# Fitting a minibinder to a trigger factor domain

A surface that mixes charged and oily side chains poses an awkward chemical problem. A binder must cover the hydrophobic patches without stranding the charges beside them or pushing like charges together. Here that surface belongs to a trigger factor C-terminal domain-containing protein from Carboxydothermus pertinax, and the binder has 65 residues. Nothing here has been measured: every structure and every effect on binding is a model's prediction.

Target sequence: MTLREFELFKRSYALDDRTVTPEEVLEELKRRTVLKEEAEKRKITVSDEEVEKAIQDYKEGMENLKKTNPAEYSEFLSYLKGLNMTEEQYWKSKEVFEIYRKALVTGTVRKAILKELSEKYNLTGNELQKKYRDYIEEEKAKLKVKILRPELIGIKNSTDS

Starting binder: MSFERRVAERARPYLEARFGPEKIDAIYRDEGGEPSDEAIELALDEASPILLPGLDDAPFPVRRR

Modelled complex:
């Protein structure tokens, strides 16, 4: 990854906020990896029809945002302009379709894990949510991370550290 | 403020537009001025396609031992 790509990525993260640190990116990547592995273990997938439905729900939410918070809607349009996309192109793109598929899978996995934890520990509310976050943090701690700087080319040579 | 809390605060207008402000107020239930754990997880799940779309291209590969 180039410095330019990393800067564009940080801007995508924080539309009107300060830069995101590499450590913060790493923690979110670990969370996504845990949930991806949980989905694979549980054989959780979503159909194209489910993704299309989800996209329509998000699209409706964005139409509502135009009414309820025009400033935030304007930030979304600025983001799309940075991608060189119209709003129509965004909602129809294959790249966006796959981004929303991943989000839908993650949400489905979260609900499955919450159900299991609730039943196993007889928890609800804040106690259940804390148990979930503790579980995810435990699973993240099992992941092995290799830092890619400065030699991105040689990053795949080591599994320890 | 932690990254996850920043995401939750940044996500709130999008979540309110999608689910309604009364439901989101109930979930966010800030104690000590911070979003709840439930709000953080909701934001990471439901707002991530808009706020965090390009994370898969990040420079840090992650592997399980």
């Amino acid at each position: 990854m180039t410095l330019r790509e990393f800067e564009l990525f940080k801007r995508s993260y924080a539309l009107d906020d300060r830069t995101v640190t590499p450590e913060e990116v790493l923690e979110e990547l670990k969370r996504r990896t845990v949930l991806k592995e949980e989905a694979e273990k549980r054989k959780i997938t979503v159909s194209d029809e489910e993704v299309e439905k989800a996209i329509q729900d998000y699209k409706e939410g964005m139409e509502n945002l135009k009414k309820t918070n025009p400033a935030e809607y304007s930030e979304f349009l600025s983001y799309l302009k940075g991608l060189n996309m119209t709003e129509e192109q965004y909602w129809k793109s294959k790249e966006v379709f796959e981004i929303y598929r991943k989000a839908l899978v993650t949400g489905t996995v979260r609900k499955a894990i919450l159900k299991e934890l609730s039943e196993k520990y007889n928890l609800t509310g804040n106690e259940l949510q804390k148990k979930y976050r503790d579980y995810i943090e435990e699973e993240k701690a099992k992941l092995k991370v290799k830092i890619l700087r400065p030699e991105l080319i040689g990053i795949k040579n080591s599994t320890d550290s | 403020m932690s990254f996850e809390r920043r995401v939750a605060e940044r996500a709130r207008p999008y979540l309110e537009a999608r689910f309604g402000p009364e439901k989101i107020d109930a979930i966010y239930r800030d104690e000590g001025g911070e979003p709840s754990d439930e709000a953080i997880e909701l934001a990471l799940d439901e707002a991530s396609p808009i706020l965090l779309p390009g994370l898969d291209d990040a420079p840090f590969p992650v592997r399980r031992r």

Each design applies one or more swaps to the binder that is currently the running best and is compared with it.

## The first helix and the tail

What does Ala17→His/Arg64→Tyr do? Prediction: computed binding goes down. Ala17's backbone hydrogen bond to the target's Asn64 and its packing on Leu65 disappear, with His17 resting on Gly61 instead. In the tail, Tyr64 adds contact with the target's Thr33 and Leu143 but has no charge to offer nearby Glu37. Either swap could be responsible.

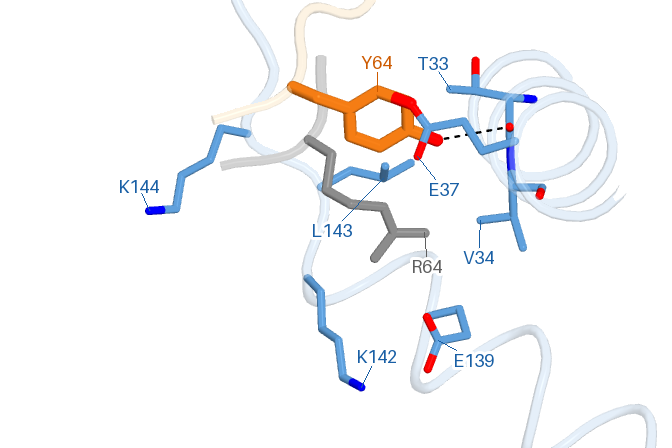
Arg64→Tyr near the target's Thr33, Glu37 and Leu143, with the old side chain gray, the new one orange and target residues blue. Only one of the repeated predictions is pictured each time, with dashes for its possible hydrogen bonds; the text follows the consensus of the predictions, so the two can differ.

How does Arg18→Thr fare in the first helix? Prediction: the modelled interface deteriorates. Arginine packs on the target's Tyr58 and Gly61 and hydrogen-bonds to the tyrosine. Threonine touches Asp57 and Tyr58 without that bond, and may be a poorer fit for this surface.

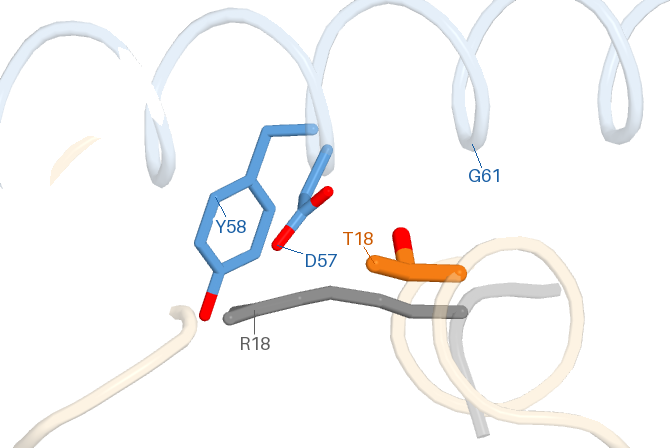
Arg18→Thr beside the target's Asp57, Tyr58 and Gly61.

What about Val62→Tyr, in the tail's strand? Prediction: computed binding falls. Valine nestles among the target's Leu29, Lys30, Thr33 and Leu143, whereas tyrosine finds no lasting contact. The ring is probably too large for the space.

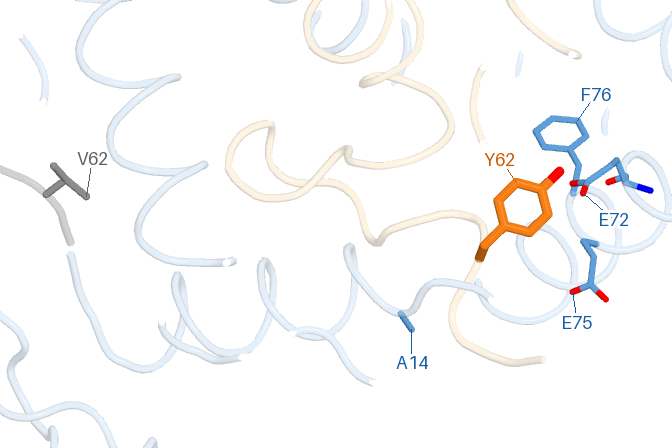
Val62→Tyr, with the old binder overlaid on the new pose and the target's Glu72, Glu75 and Phe76 drawn.

## The connecting loop and its neighbours

What follows from Leu51→Ala/Leu52→Lys, where the third helix meets the loop? Prediction: the modelled interface deteriorates, and the binder shifts position. Leu51 only grazes the target, and Ala51 makes no stable contact. Leu52 packs on the target's Tyr13 and Glu28, with a backbone hydrogen bond to Arg32. Lys52 pairs with Glu28 but brings positive charge close to Arg31 and Arg32, a plausible cost.

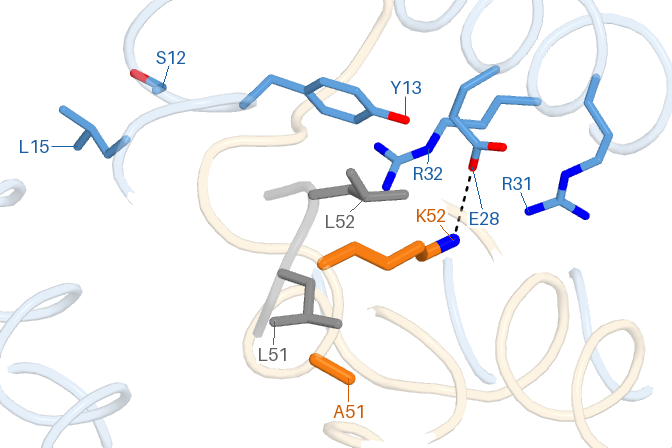
Leu51→Ala/Leu52→Lys near the target's Tyr13, Glu28, Arg31 and Arg32.

And Glu4→Gln/Ala58→Val? Prediction: computed binding is essentially unchanged. In the first helix, Gln4 replaces a salt bridge to the target's Arg133 with a hydrogen bond and removes a like charge near Glu137. In the loop, Val58 loses alanine's contact with the target's Phe9 and Leu29. These effects may be small or may cancel, and the running best stays.

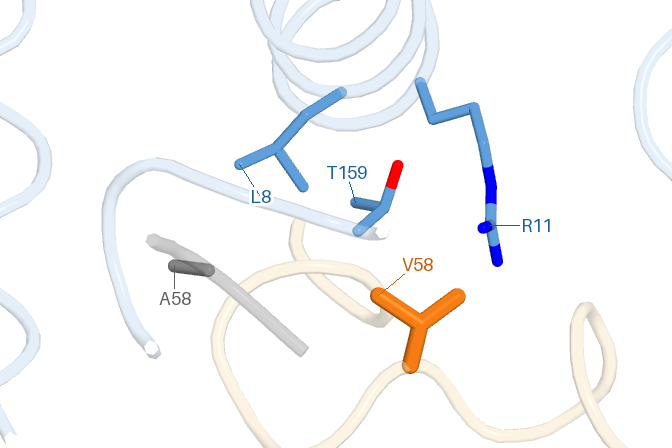
Ala58→Val, with the old binder overlaid on the new pose and the target's Leu8, Arg11 and Thr159 drawn.

What happens with Pro59→Leu/Phe60→Tyr at the start of the strand? Prediction: computed binding goes down. Pro59 lies on the target's Met1 and Phe6, and Phe60 on Pro22, Val25 and Leu26. After the swaps, Leu59 takes over the area around Leu26 and Leu29 while Tyr60 moves to Leu148, suggesting that the tail has rearranged.

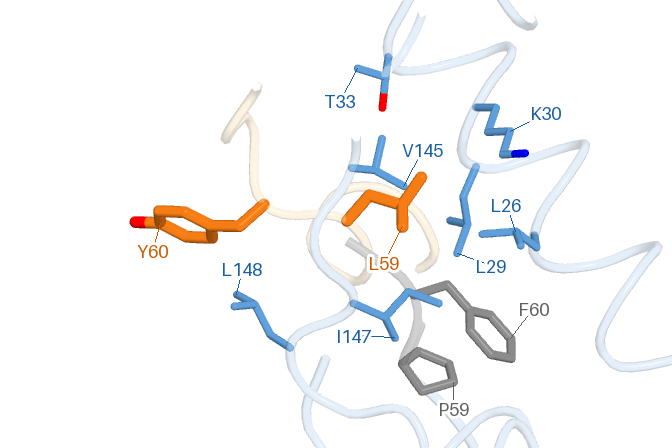
Pro59→Leu/Phe60→Tyr, with the old binder overlaid on the new pose and the target's Leu26, Leu29 and Leu148 drawn.

How does the third helix take Glu46→Arg? Prediction: the modelled interface deteriorates, with a shift in pose. The backbone still hydrogen-bonds to the target's Tyr58, but the side chain's bond is gone. Arginine also sits near the target's Lys111, so repulsion is a likely contributor.

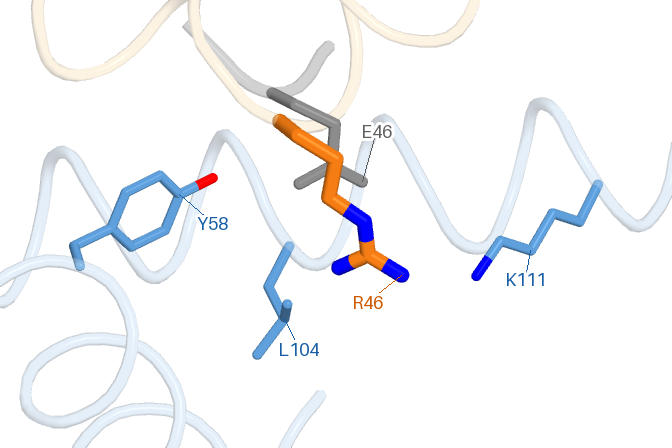
Glu46→Arg near the target's Tyr58, Leu104 and Lys111.

## The strand and the helical face

What does Pro61→Asp/Gln-for-Arg at 63, that is Pro61→Asp/Arg63→Gln, do to the strand? Prediction: computed binding goes up, and this becomes the running best. Asp61 keeps proline's contact with the target's Leu148 and adds a backbone hydrogen bond to Lys146, while Gln63 preserves the backbone pairing with Lys144. Proline has no amide hydrogen to donate, so replacing it plausibly extends the strand pairing, although neither swap is tested alone.

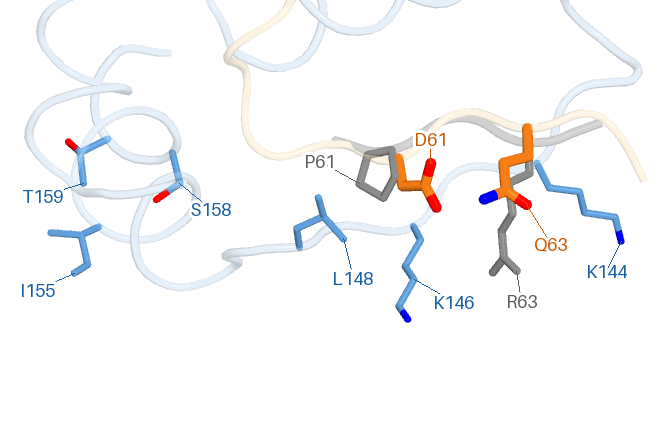
Pro61→Asp/Arg63→Gln beside the target's Lys144, Lys146 and Leu148.

What comes of Arg18→Met/Leu44→Thr? Prediction: the modelled interface deteriorates sharply. Met18 still packs on the target's Tyr58 but loses the hydrogen bond. In the third helix, Leu44's packing and backbone bond with the target's Arg31 give way to a glancing touch from threonine. Contacts with the target's Arg133 also go, so the damage seems to spread beyond the swaps.

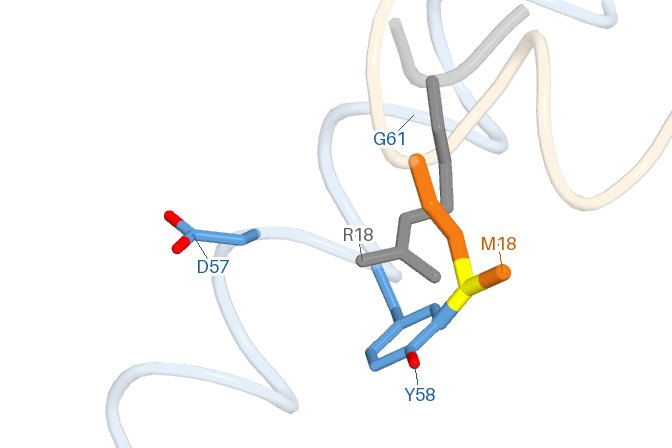
Arg18→Met beside the target's Asp57, Tyr58 and Gly61.

How about Arg6→Phe in the first helix? Prediction: computed binding rises, giving a new running best. Arg6 forms a salt bridge with the target's Glu24 but also presses against the target's positively charged Arg18. Phenylalanine packs on that arginine and on Asp16. Exchanging repulsion for an aromatic ring, which suits a cationic neighbour, apparently outweighs the lost bridge.

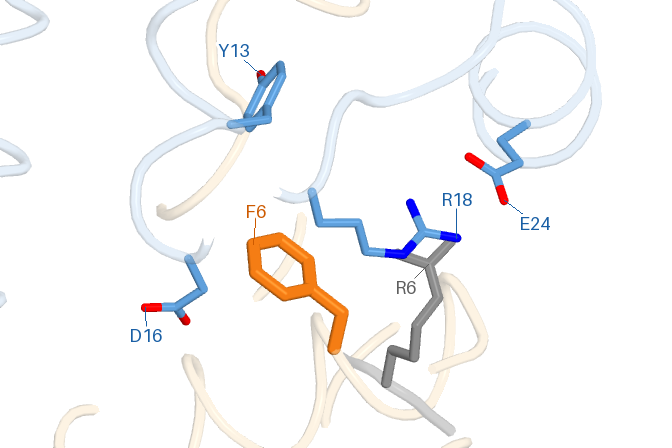
Arg6→Phe among the target's Tyr13, Asp16, Arg18 and Glu24.

What is the effect of Phe3→Val/Arg18→Leu/Gln63→Asp? Prediction: computed binding drops steeply. Val3 keeps the target's Val20 and Glu24 but no longer reaches Glu28. Leu18 leaves the target's Tyr58 for Ala54, and Asp63 retains the backbone bond to Lys144. Lost packing in the first helix is a reasonable suspect, but no single swap can be blamed.

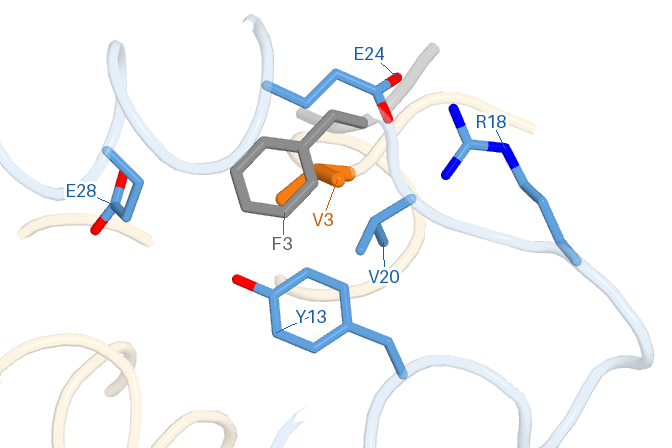
Phe3→Val near the target's Val20, Glu24 and Glu28.

What does Phe60→Tyr do by itself? Prediction: computed binding holds steady, and the swap is not kept. Both rings pack on the target's Leu26, Leu29, Ile147 and Ile153. Tyrosine adds contact with Ile155 and a hydrogen bond to the backbone of Pro22, with no clear benefit. This hints that Leu59 was the trouble in the earlier pair, though the binder has changed since.

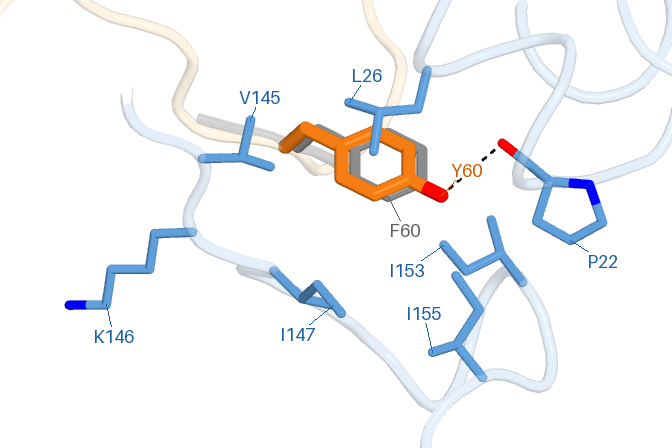
Phe60→Tyr among the target's Pro22, Leu26, Ile147 and Ile153.

## Across the helices

How does Asp25→Glu/Glu46→Tyr/Gln63→Arg fare? Prediction: the modelled interface is about as good as before, so the running best stands. Position 25, in the second helix, has no stable target contact either way, and Arg63 keeps the backbone pairing with the target's Lys144. Tyr46 packs on the target's Gly107, as glutamate does, adding a hydrogen bond to its backbone and contact with Arg110. A negative charge seems optional here.

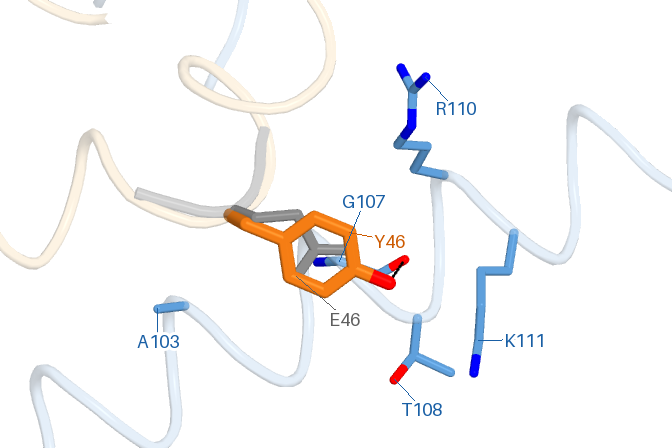
Glu46→Tyr near the target's Gly107, Arg110 and Lys111.

What about Asp45→Leu/Leu51→Val/Pro53→Gly? Prediction: computed binding goes down heavily, and the model cannot place the binder reliably. In the running best, Asp45 bridges the target's Arg31 and Arg110 and hydrogen-bonds to Tyr132, none of which a leucine side chain can do. Leu51 merely brushes the target's Tyr79, while Pro53 rests on Ile99. Losing the aspartate is a likely cause, though glycine may also loosen the loop.

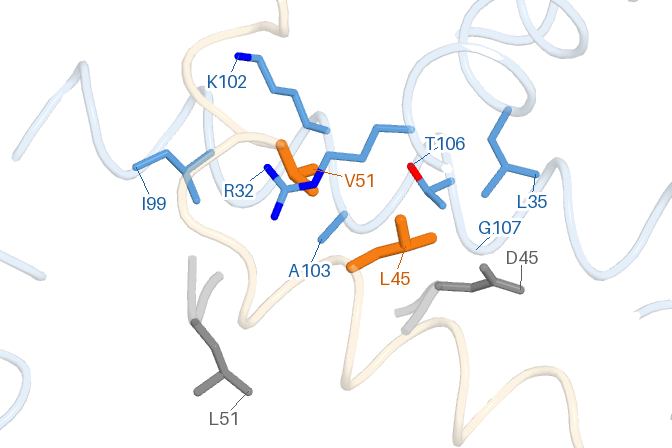
Asp45→Leu/Leu51→Val, laid onto the earlier design's pose near the target's Arg32, Leu35 and Thr106.

What happens with Pro13→Trp in the first helix? Prediction: the modelled interface deteriorates. Proline touches the target's Leu65 and Glu72, while tryptophan spreads over Met62, Glu72, Glu75, Phe76 and Tyr79. Meanwhile the binder's Tyr14 loses the target's Met62, and its Ala17 loses Tyr58. The large ring may win its contacts by displacing its neighbours.

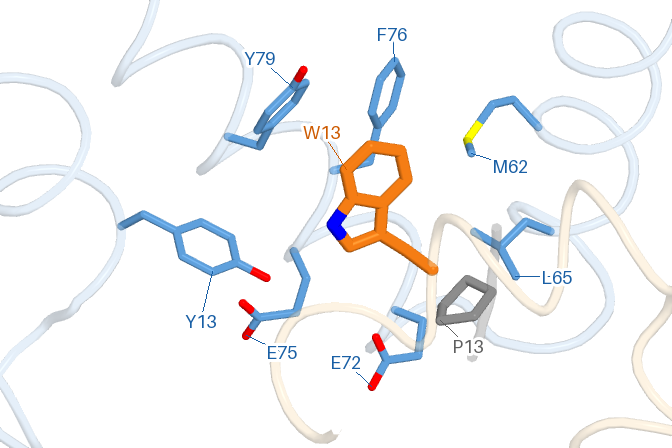
Pro13→Trp among the target's Met62, Glu72, Phe76 and Tyr79.

And Phe3→Tyr/Phe60→Tyr/Gln63→Arg? Prediction: computed binding goes up, and all three swaps enter the running best. Tyr3 keeps phenylalanine's packing on the target's Val20, Glu24 and Glu28 and adds a hydrogen bond to Glu28. Tyr60 again bonds to the target's Pro22 backbone, and Arg63 still pairs with Lys144. Those two swaps appeared earlier in designs that changed little, which points toward Tyr3 without isolating it.

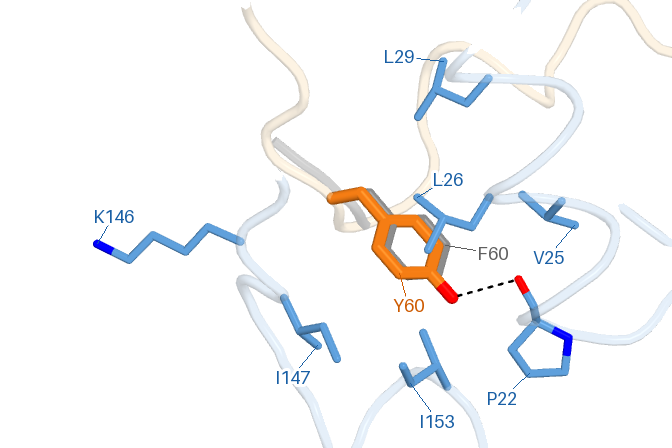
Phe60→Tyr near the target's Pro22, Leu26, Leu29 and Ile147.

What does Glu46→Ser do? Prediction: the modelled interface deteriorates badly. Glutamate lies against the target's Gly107 and Arg110, whereas serine leaves only a backbone hydrogen bond to Tyr58. The binder's Leu42 loses the target's Arg110 too. Taken with the arginine and tyrosine results, this suggests that the site favors a sizeable side chain without positive charge.

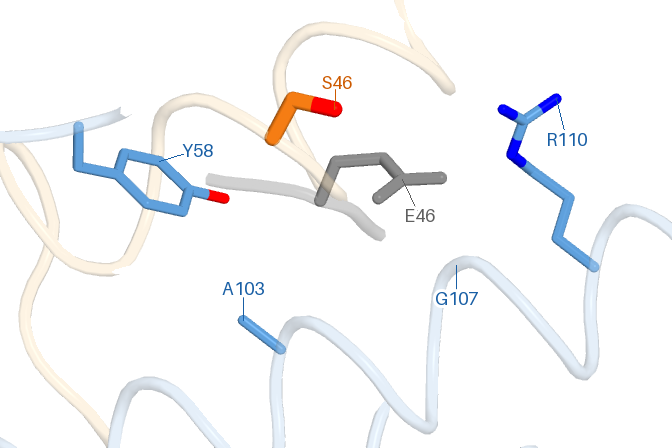
Glu46→Ser near the target's Tyr58, Gly107 and Arg110.

How does Tyr3→Gln/Glu41→Asp compare? Prediction: computed binding stays level, and neither swap is carried forward. Gln3 gives up the target's Glu28 but hydrogen-bonds to the target's Arg18. In the third helix, Asp41 keeps the salt bridge to the target's Arg31 and adds one to Arg133. Gains may offset losses, so Tyr3's hydrogen bond does not look indispensable.

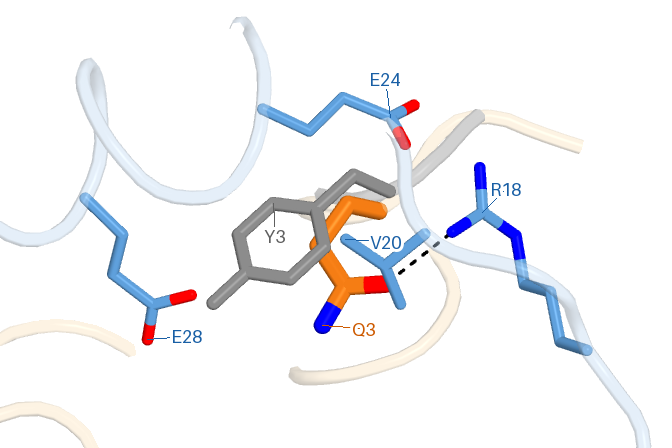
Tyr3→Gln near the target's Arg18, Val20, Glu24 and Glu28.

What follows from Tyr14→Ser/Asp37→Tyr/Leu42→Glu? Prediction: computed binding plunges, with no dependable placement of the binder. The swaps remove Tyr14's ring from the target's Tyr58 and Met62, Asp37's charge from Arg133, and Leu42's hydrophobic side chain from Arg110. With both the first and third helices altered, the cause cannot be assigned.

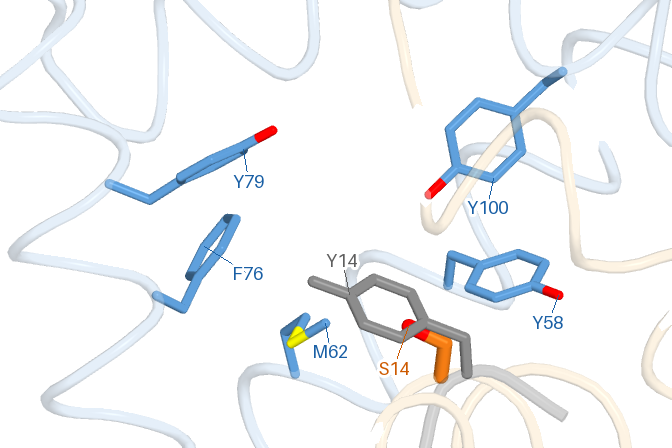
Tyr14→Ser near the target's Tyr58, Met62 and Tyr100.

## The whole interface

The overall best is the design made by Phe3→Tyr/Phe60→Tyr/Gln63→Arg. It differs from the start by Phe3→Tyr/Arg6→Phe/Phe60→Tyr/Pro61→Asp, with position 63 back to arginine. Its computed binding is far better than the starting binder's, and its interface is modelled with confidence.

Final binder: MSYERFVAERARPYLEARFGPEKIDAIYRDEGGEPSDEAIELALDEASPILLPGLDDAPYDVRRR

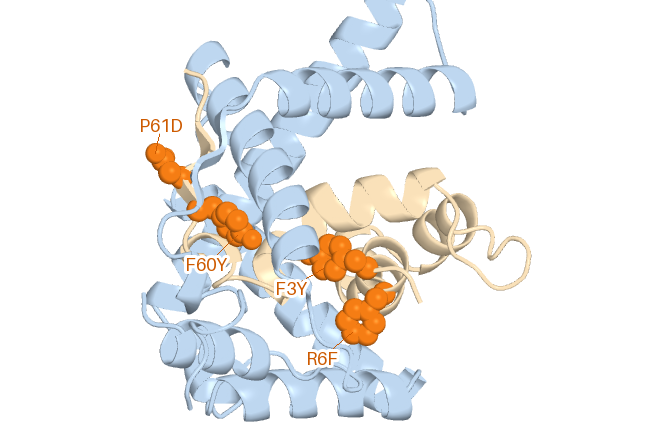
The final complex, with the target pale blue, the binder pale orange and side chains that differ from the start as orange spheres.

In the first helix, the predictions favor phenylalanine at 6 against the target's Arg18, compact proline at 13, and retaining Tyr14 and Arg18 over the target's Tyr58. Tyrosine serves well at 3, though glutamine may also do.

In the third helix, they favor acidic residues at 37, 41 and 45 facing the target's Arg31, Arg110 and Arg133, and leucines at 42 and 44, although these positions are only ever changed in combination. Position 46 suits glutamate and seems to tolerate tyrosine.

Along the loop and strand, they favor Leu52 and Pro59 for packing, either phenylalanine or tyrosine at 60, and small hydrophobic valine at 62. At 61, a residue whose backbone can pair with the target's Lys146 appears useful, while 63 accepts arginine or glutamine.

The predictions argue against positive charge beside the target's arginines and lysines at binder positions 6, 46 and probably 52, against large rings at 13 and 62, and against shrinking 18 to threonine or 46 to serine.